# Mutating a nanobody against a Listeria reductase

An arginine on a strand, just past a loop phenylalanine, marks this site on the Listeria protein annotated as cytochrome P-450:NADPH-P-450 reductase. The site also includes a polar helix, more phenylalanines and an acidic patch.

Target sequence: MLDWKGVVLREEALRRAMLASDVSSLDRLLADDFVFVDHFGRKVTKQDDLEAHRQKVFQLHQLDIVAQDKRVVGGNVVTVSEVVLAGVADGESFTDRLVYTRIWRKDAENGWQVTSGQCTRIQ

Starting nanobody (VHH): QVQLVESGGGLVQAGGSLRLSCAASGFTRLIIKMGWYRQAPGKEREFVAAINFIFGLTYYADSVKGRFTISRDNAKNTVYLQMNSLKPEDTAVYYCAVRTLNSDGSERPEDYWGQGTQVTVSS

In silico complex, binder last:
């Protein structure tokens, strides 16, 4: 029986880590080969993502999941999360609405981790 | 080897338009912001416009709002400054600036500067 319920807990942990810029938690939740495609079409590595949080390129103060779908695909879980977020970048406040697609793979040592993801901006 | 290549400067009559471009190459770290500063003879360098590469936020100096538009080419690390309704007081050397992630999580992002391109607005 595939334990997709563990992914629900990991998605919440990821949300909290992103909101707090908790680099240690992000490091555990992202696979070492993690690749993300941002809403501008750029490839962002795990190191890029961790460093953006560590260097406070932006700081989120709101990250609300307004809808989330989960599907088992092979031995993996795919999540699709629509979020409303707000934060500060370069001293300026912003709001945005994004849809994140993430692929979760269960690692024998680390449990469920994100191997890849992308987001799209809802206009 | 990192390079910033500005182009599009020149001589134009007041009321005219110019489009500056800045192509960034050779950067190994994620670019997080690109923008333009300008310096007139005998004046200090001043901010003109910038675009944040994380959430697409744009920033303008009050003196250029409504007349200048900054934009980016997602396929290339290139930004454009569309300058409309040019005035003699816009005469300056225009410098491209790029901000990237640093490799040290405790350090601030790193800034790079171009060589500049001359804009001259005649009456």

All structures and binding outcomes here are computed rather than measured. Numbering is sequential along each chain and follows no antibody scheme. Each trial mutates the template, the best binder so far.

## Trial 1: Phe53 to Met, Asn102 to Ser

Together, these mutations are a predicted improvement for binding. In CDR2, Met53 keeps the packing and backbone hydrogen bond with target Arg42 and adds packing on target Phe40. In CDR3, Ser102 retains the backbone hydrogen bond to Gln55 on the target helix and adds a side-chain bond. Either could explain the gain, and both enter the template.

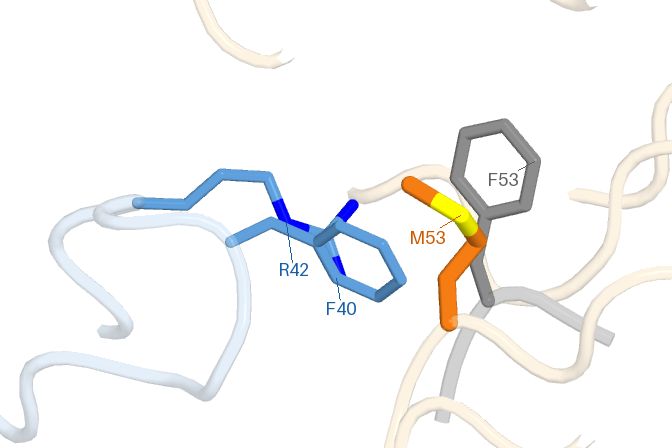
Phe53 to Met, with the old side chain gray, the new one orange, and target Phe40 and Arg42 blue. In every panel, a dashed line is a polar contact in that particular model; the discussion ignores those that don't recur across predictions.

## Trial 2: Leu57 to Tyr, Leu101 to Val

Predicted binding deteriorates sharply, and the template stands. In CDR3, Leu101 lies against target Asp48, Glu51, Ala52 and Gln55, whereas the shorter valine reaches only Gln55. In CDR2, Tyr57 still meets target Phe94 and adds hydrogen bonds to the target backbone at Thr95 and Asp96. Lost helix packing may contribute, but neither mutation is isolated here.

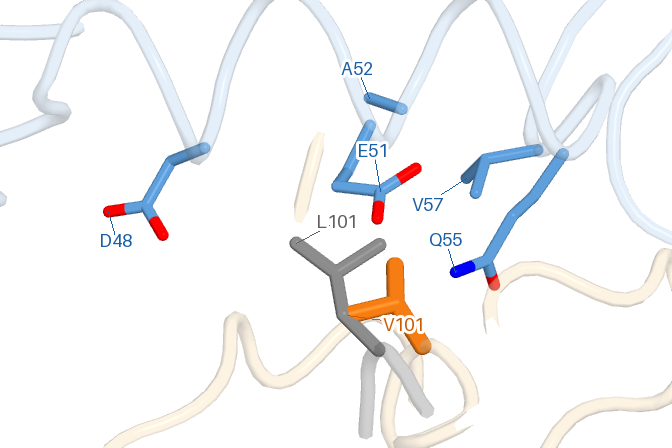
Leu101 to Val beside target Asp48, Glu51, Ala52 and Gln55.

## Trial 3: Gly56 to Arg

This variant is predicted to bind better and becomes the template. CDR2 trades glycine's backbone hydrogen bond to target Arg121 for side-chain packing against it, while framework Ala75 gains a backbone bond with target Phe40. Arginines can stack despite their like charges, so the added contact may outweigh repulsion.

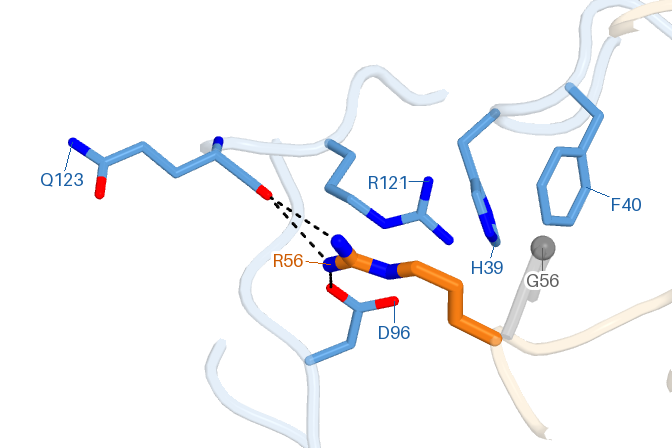
Gly56 to Arg near target Phe40 and Arg121.

## Trial 4: Leu57 to Ser, Tyr59 to Ser

This CDR2 pair gives a predicted affinity loss and is dropped. Leu57 rests on target Glu92 and Phe94, which serine only grazes. Ser59 keeps contact with target Glu92 but loses tyrosine's packing on Asp90 and hydrogen bond to the Ala89 backbone. The serines seem too small to cover this surface.

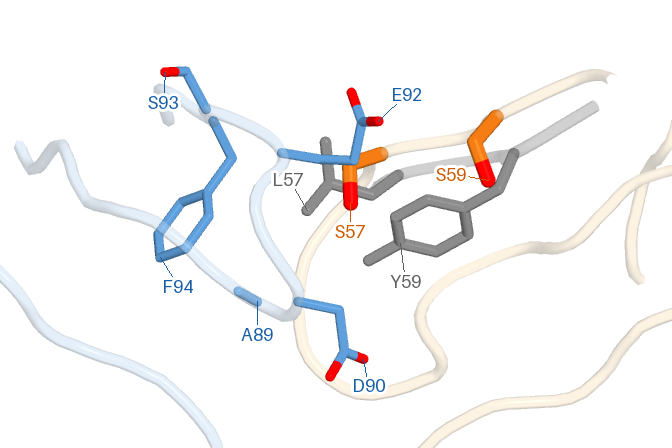
Leu57 to Ser and Tyr59 to Ser opposite target Ala89, Asp90, Glu92 and Phe94.

## Trial 5: Ile54 to Tyr, Glu107 to Ser

Under these mutations, computed affinity moves downward, so neither is kept. In CDR2, Tyr54 packs against target Ala52, Val57 and Phe58, replacing a lightly engaged isoleucine. In CDR3, Ser107 gives up glutamate's salt bridge to target Lys56. Framework Ala75 also loses its target contacts, and these losses may outweigh the ring's packing.

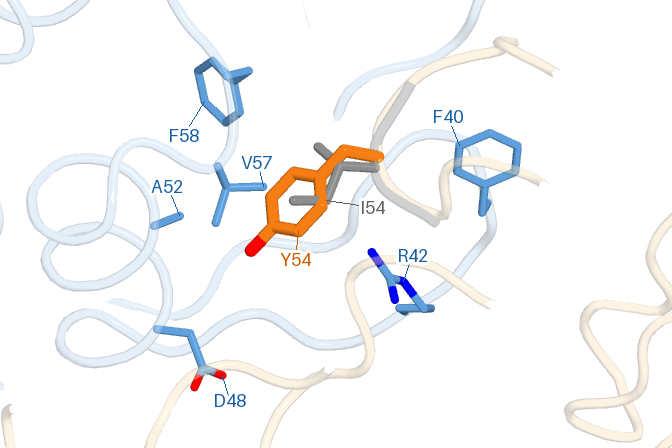
Ile54 to Tyr among target Ala52, Val57 and Phe58.

## Trial 6: Gly105 to Phe

With this mutation, the modelled complex is about as stable as before, and the template stays. Gly105 in CDR3 only brushes the helix, while Phe105 makes a backbone hydrogen bond to target Arg54. Binder Ser102 loses a bond to target Gln55, perhaps cancelling the benefit.

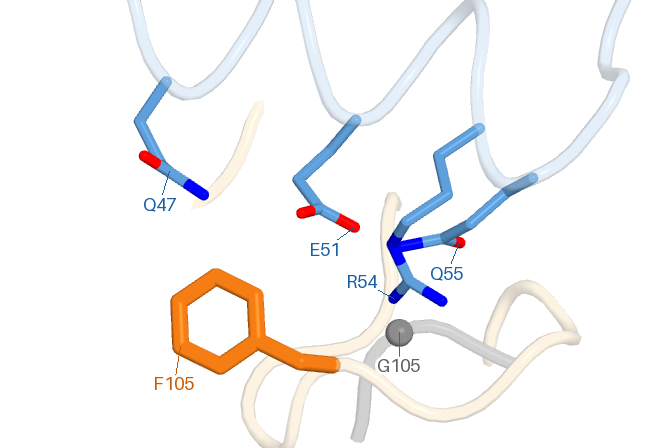
Gly105 to Phe near target Glu51, Arg54 and Gln55.

## Trial 7: Met53 to Tyr, Phe55 to Gly

These CDR2 mutations are a large predicted setback and are discarded. Phe55 sits against target Phe58 and Phe94, packing that glycine cannot supply. Tyr53 leans on target Phe40 and Arg42 but lacks the backbone bond to Arg42. Both changes plausibly carry a cost.

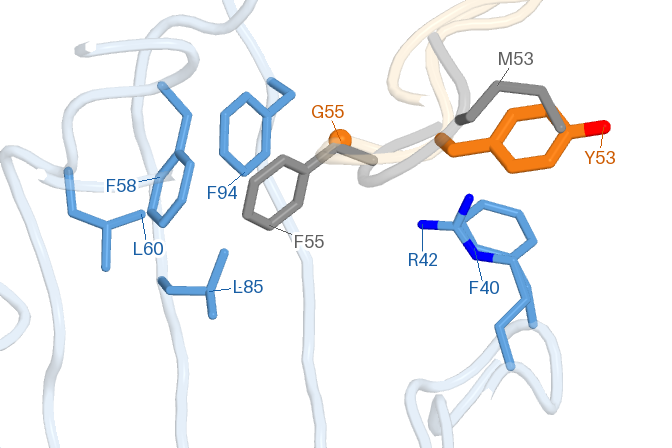
Met53 to Tyr and Phe55 to Gly with target Phe40, Arg42, Phe58 and Phe94.

## Trial 8: Ile31 to Tyr, Phe55 to Tyr

Predicted binding worsens greatly, leaving the template unchanged. Beforehand, Ile31 in CDR1 bonds through its backbone to target Arg42, and Phe55 meets the target's aromatic patch. The variant cannot be placed reliably, so its contacts offer no explanation.

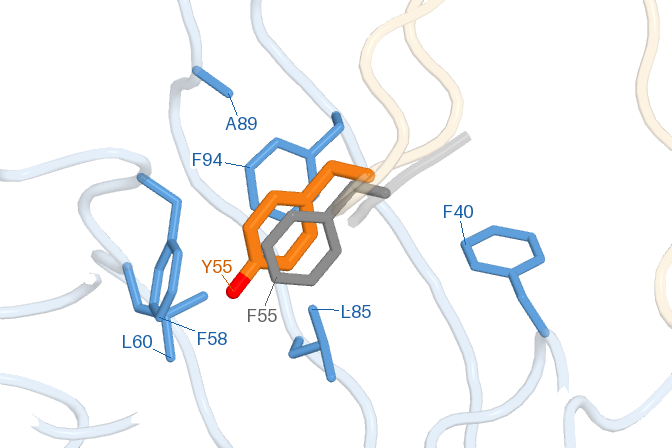
Phe55 to Tyr with target Phe58, Leu85 and Phe94.

## Trial 9: Gly105 to Glu, Glu107 to Leu

This CDR3 variant is predicted to be on par with the template and is not adopted. Glu105 finds no lasting partner where glycine had little contact. Leu107 exchanges the salt bridge with target Lys56 for packing on target Arg54, suggesting that the bridge is replaceable.

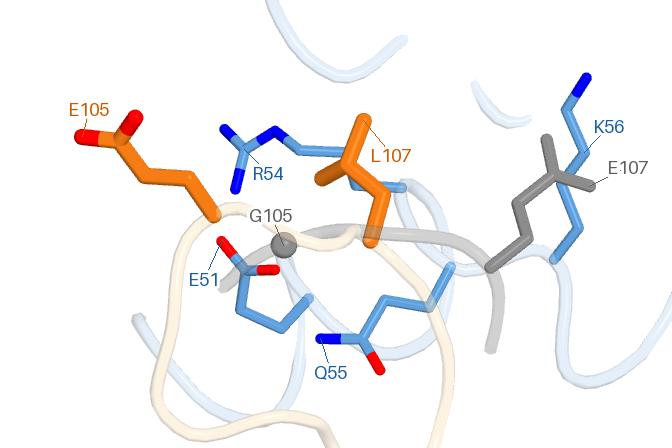
Gly105 to Glu and Glu107 to Leu beside target Arg54, Gln55 and Lys56.

## Trial 10: Arg29 to Thr, Ile31 to Val

These CDR1 mutations bring a predicted affinity gain, and both join the template. Arg29 has no stable contact by this stage, and Thr29 just grazes target Asp48. Val31 preserves the backbone bond to target Arg42. Between them, binder Leu30 gains a backbone bond to target Asp48, so smaller neighbours may let the loop settle. Binder Glu107 meanwhile loses its salt bridge.

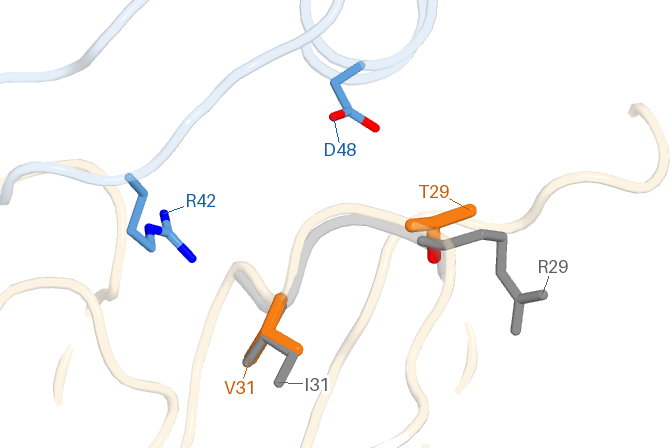
Arg29 to Thr and Ile31 to Val near target Arg42 and Asp48.

## Trial 11: Met53 to Tyr

Computed affinity falls, and Met53 stays. Tyrosine keeps the backbone bond to target Arg42 and adds packing there. However, binder Leu30 and Ala75 lose their backbone bonds to target Asp48 and Phe40, respectively. The rigid ring may nudge the binder out of position.

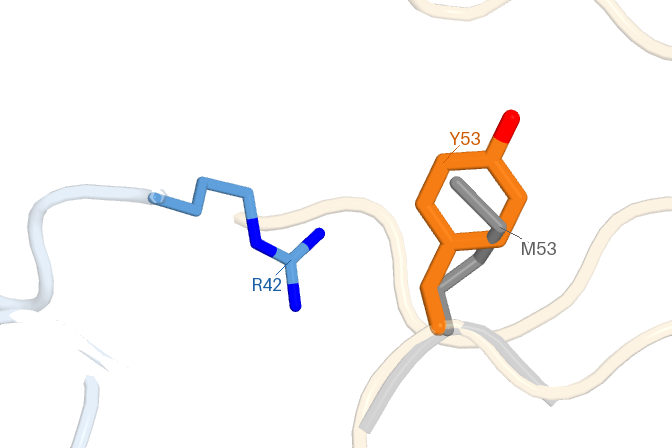
Met53 to Tyr beside target Arg42.

## Trial 12: Val31 to Lys, Ile32 to Tyr

This CDR1 pair strongly destabilizes the modelled complex and is set aside. Lys31 loses the backbone bond to target Arg42, possibly through charge repulsion. Tyr32 touches target Val57 as isoleucine does. The backbone bonds from binder Leu30 and Ala75 disappear again.

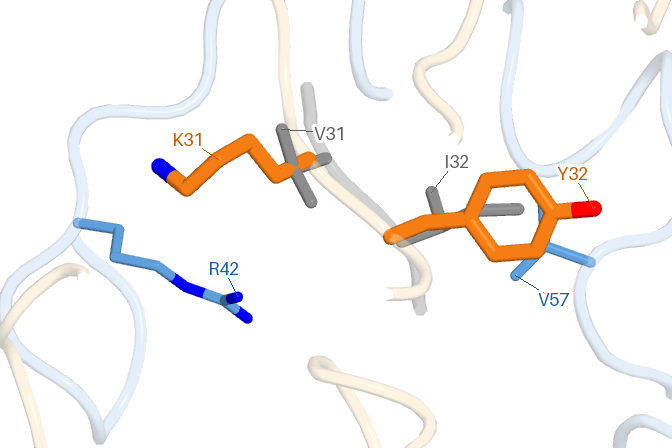
Val31 to Lys and Ile32 to Tyr with target Arg42 and Val57.

## Trial 13: Ser102 to Thr

This mutation is neutral for predicted binding, so Ser102 remains. Threonine makes the same backbone and side-chain hydrogen bonds to target Gln55. The shared hydroxyl appears sufficient, with the extra methyl adding little.

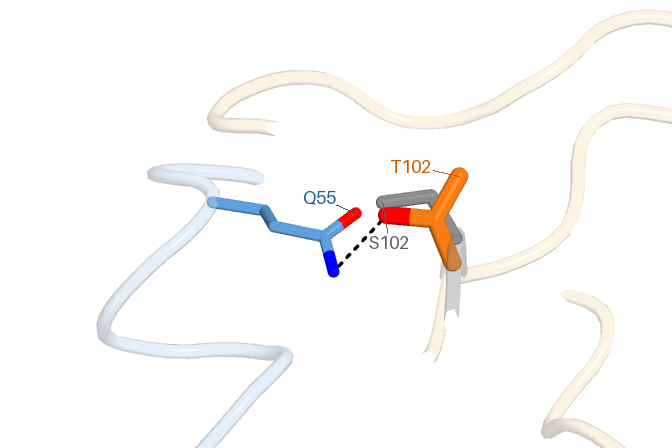
Ser102 to Thr beside target Gln55.

## Trial 14: Leu30 to Gly, Arg56 to Gly

Predicted binding deteriorates steeply, and neither glycine is kept. Gly30 retains the backbone bond to target Asp48 but loses leucine's packing on target Arg42 and Asp48. Gly56 surrenders arginine's packing on target Phe40 and Arg121. Stripping side chains from both loops probably leaves too little contact.

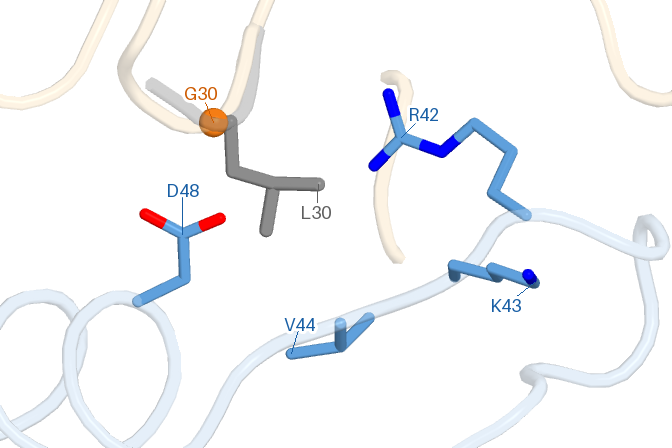
Leu30 to Gly near target Arg42 and Asp48.

## Trial 15: Leu57 to Tyr

This variant is predicted to be a far poorer binder, so the template holds. Tyr57 gains a hydrogen bond to target Glu92 but leaves target Phe94. Binder Lys33 loses packing on target Asp90, and binder Tyr59 its bond to target Ala89. The ring may be too bulky here, which could also contribute to the loss in trial 2.

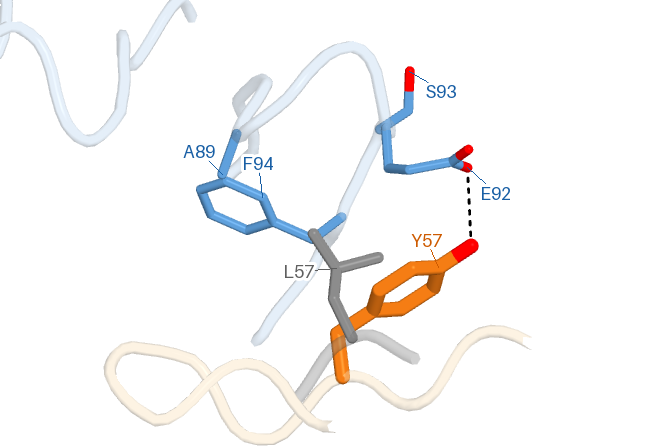
Leu57 to Tyr opposite target Ala89, Glu92 and Phe94.

## Trial 16: Leu30 to Asp, Gly105 to Ser

Computed affinity drops far below the template's, and both mutations are discarded. In the template, Leu30 packs on target Arg42 and Asp48, and Gly105 bonds through its backbone to target Arg54. No reliable pose emerges for the variant, so repulsion between binder Asp30 and target Asp48 is only conjecture.

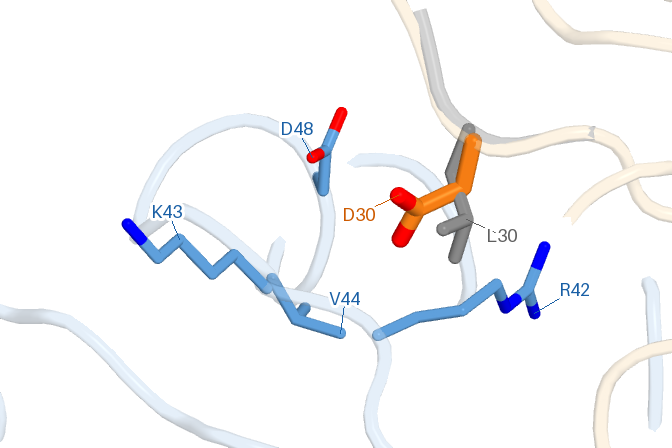
Leu30 to Asp, laid onto the earlier design's pose, near target Arg42 and Asp48.

## The resulting design

The best design is the template from trial 10, carrying Arg29 to Thr, Ile31 to Val, Phe53 to Met, Gly56 to Arg and Asn102 to Ser. It is predicted to bind far better than the start, with a confidently modelled interface.

Final sequence: QVQLVESGGGLVQAGGSLRLSCAASGFTTLVIKMGWYRQAPGKEREFVAAINMIFRLTYYADSVKGRFTISRDNAKNTVYLQMNSLKPEDTAVYYCAVRTLSSDGSERPEDYWGQGTQVTVSS

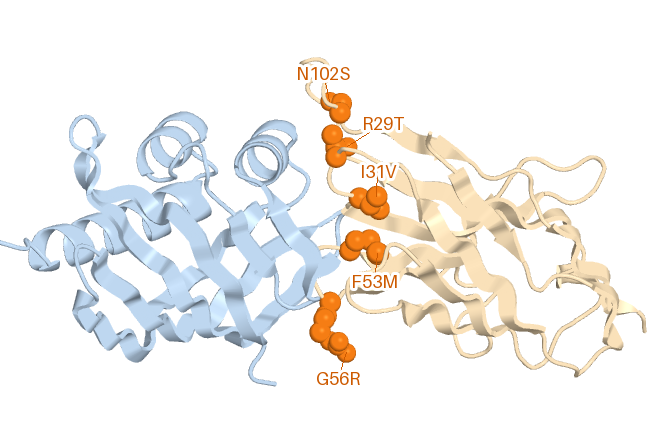
The final complex, with the target pale blue, the binder pale orange and side chains that differ from the start as orange spheres.

## What this target wants

The predictions favor hydrophobic side chains of fitting size: binder Phe55 against target Phe58, Leu85 and Phe94, binder Leu57 against target Glu92 and Phe94, and binder Leu30 and Leu101 along the helix. Of these, only position 57 is tested alone.

They also favor binder Arg56 against target Phe40 and Arg121, and a small hydroxyl side chain at 102 for target Gln55. Binder Lys33 and Tyr59 cover target Asp90, while backbone bonds from binder positions 30, 31, 53 and 75 appear to hold the pose. Binder positions 105 and 107 tolerate some variation.

The predictions disfavor tyrosine at binder positions 53 and 57 and, on evidence from paired mutations, shrinking the packing residues or placing charge at 30 or 31. A new local contact seems worth little when it costs established hydrogen bonds elsewhere.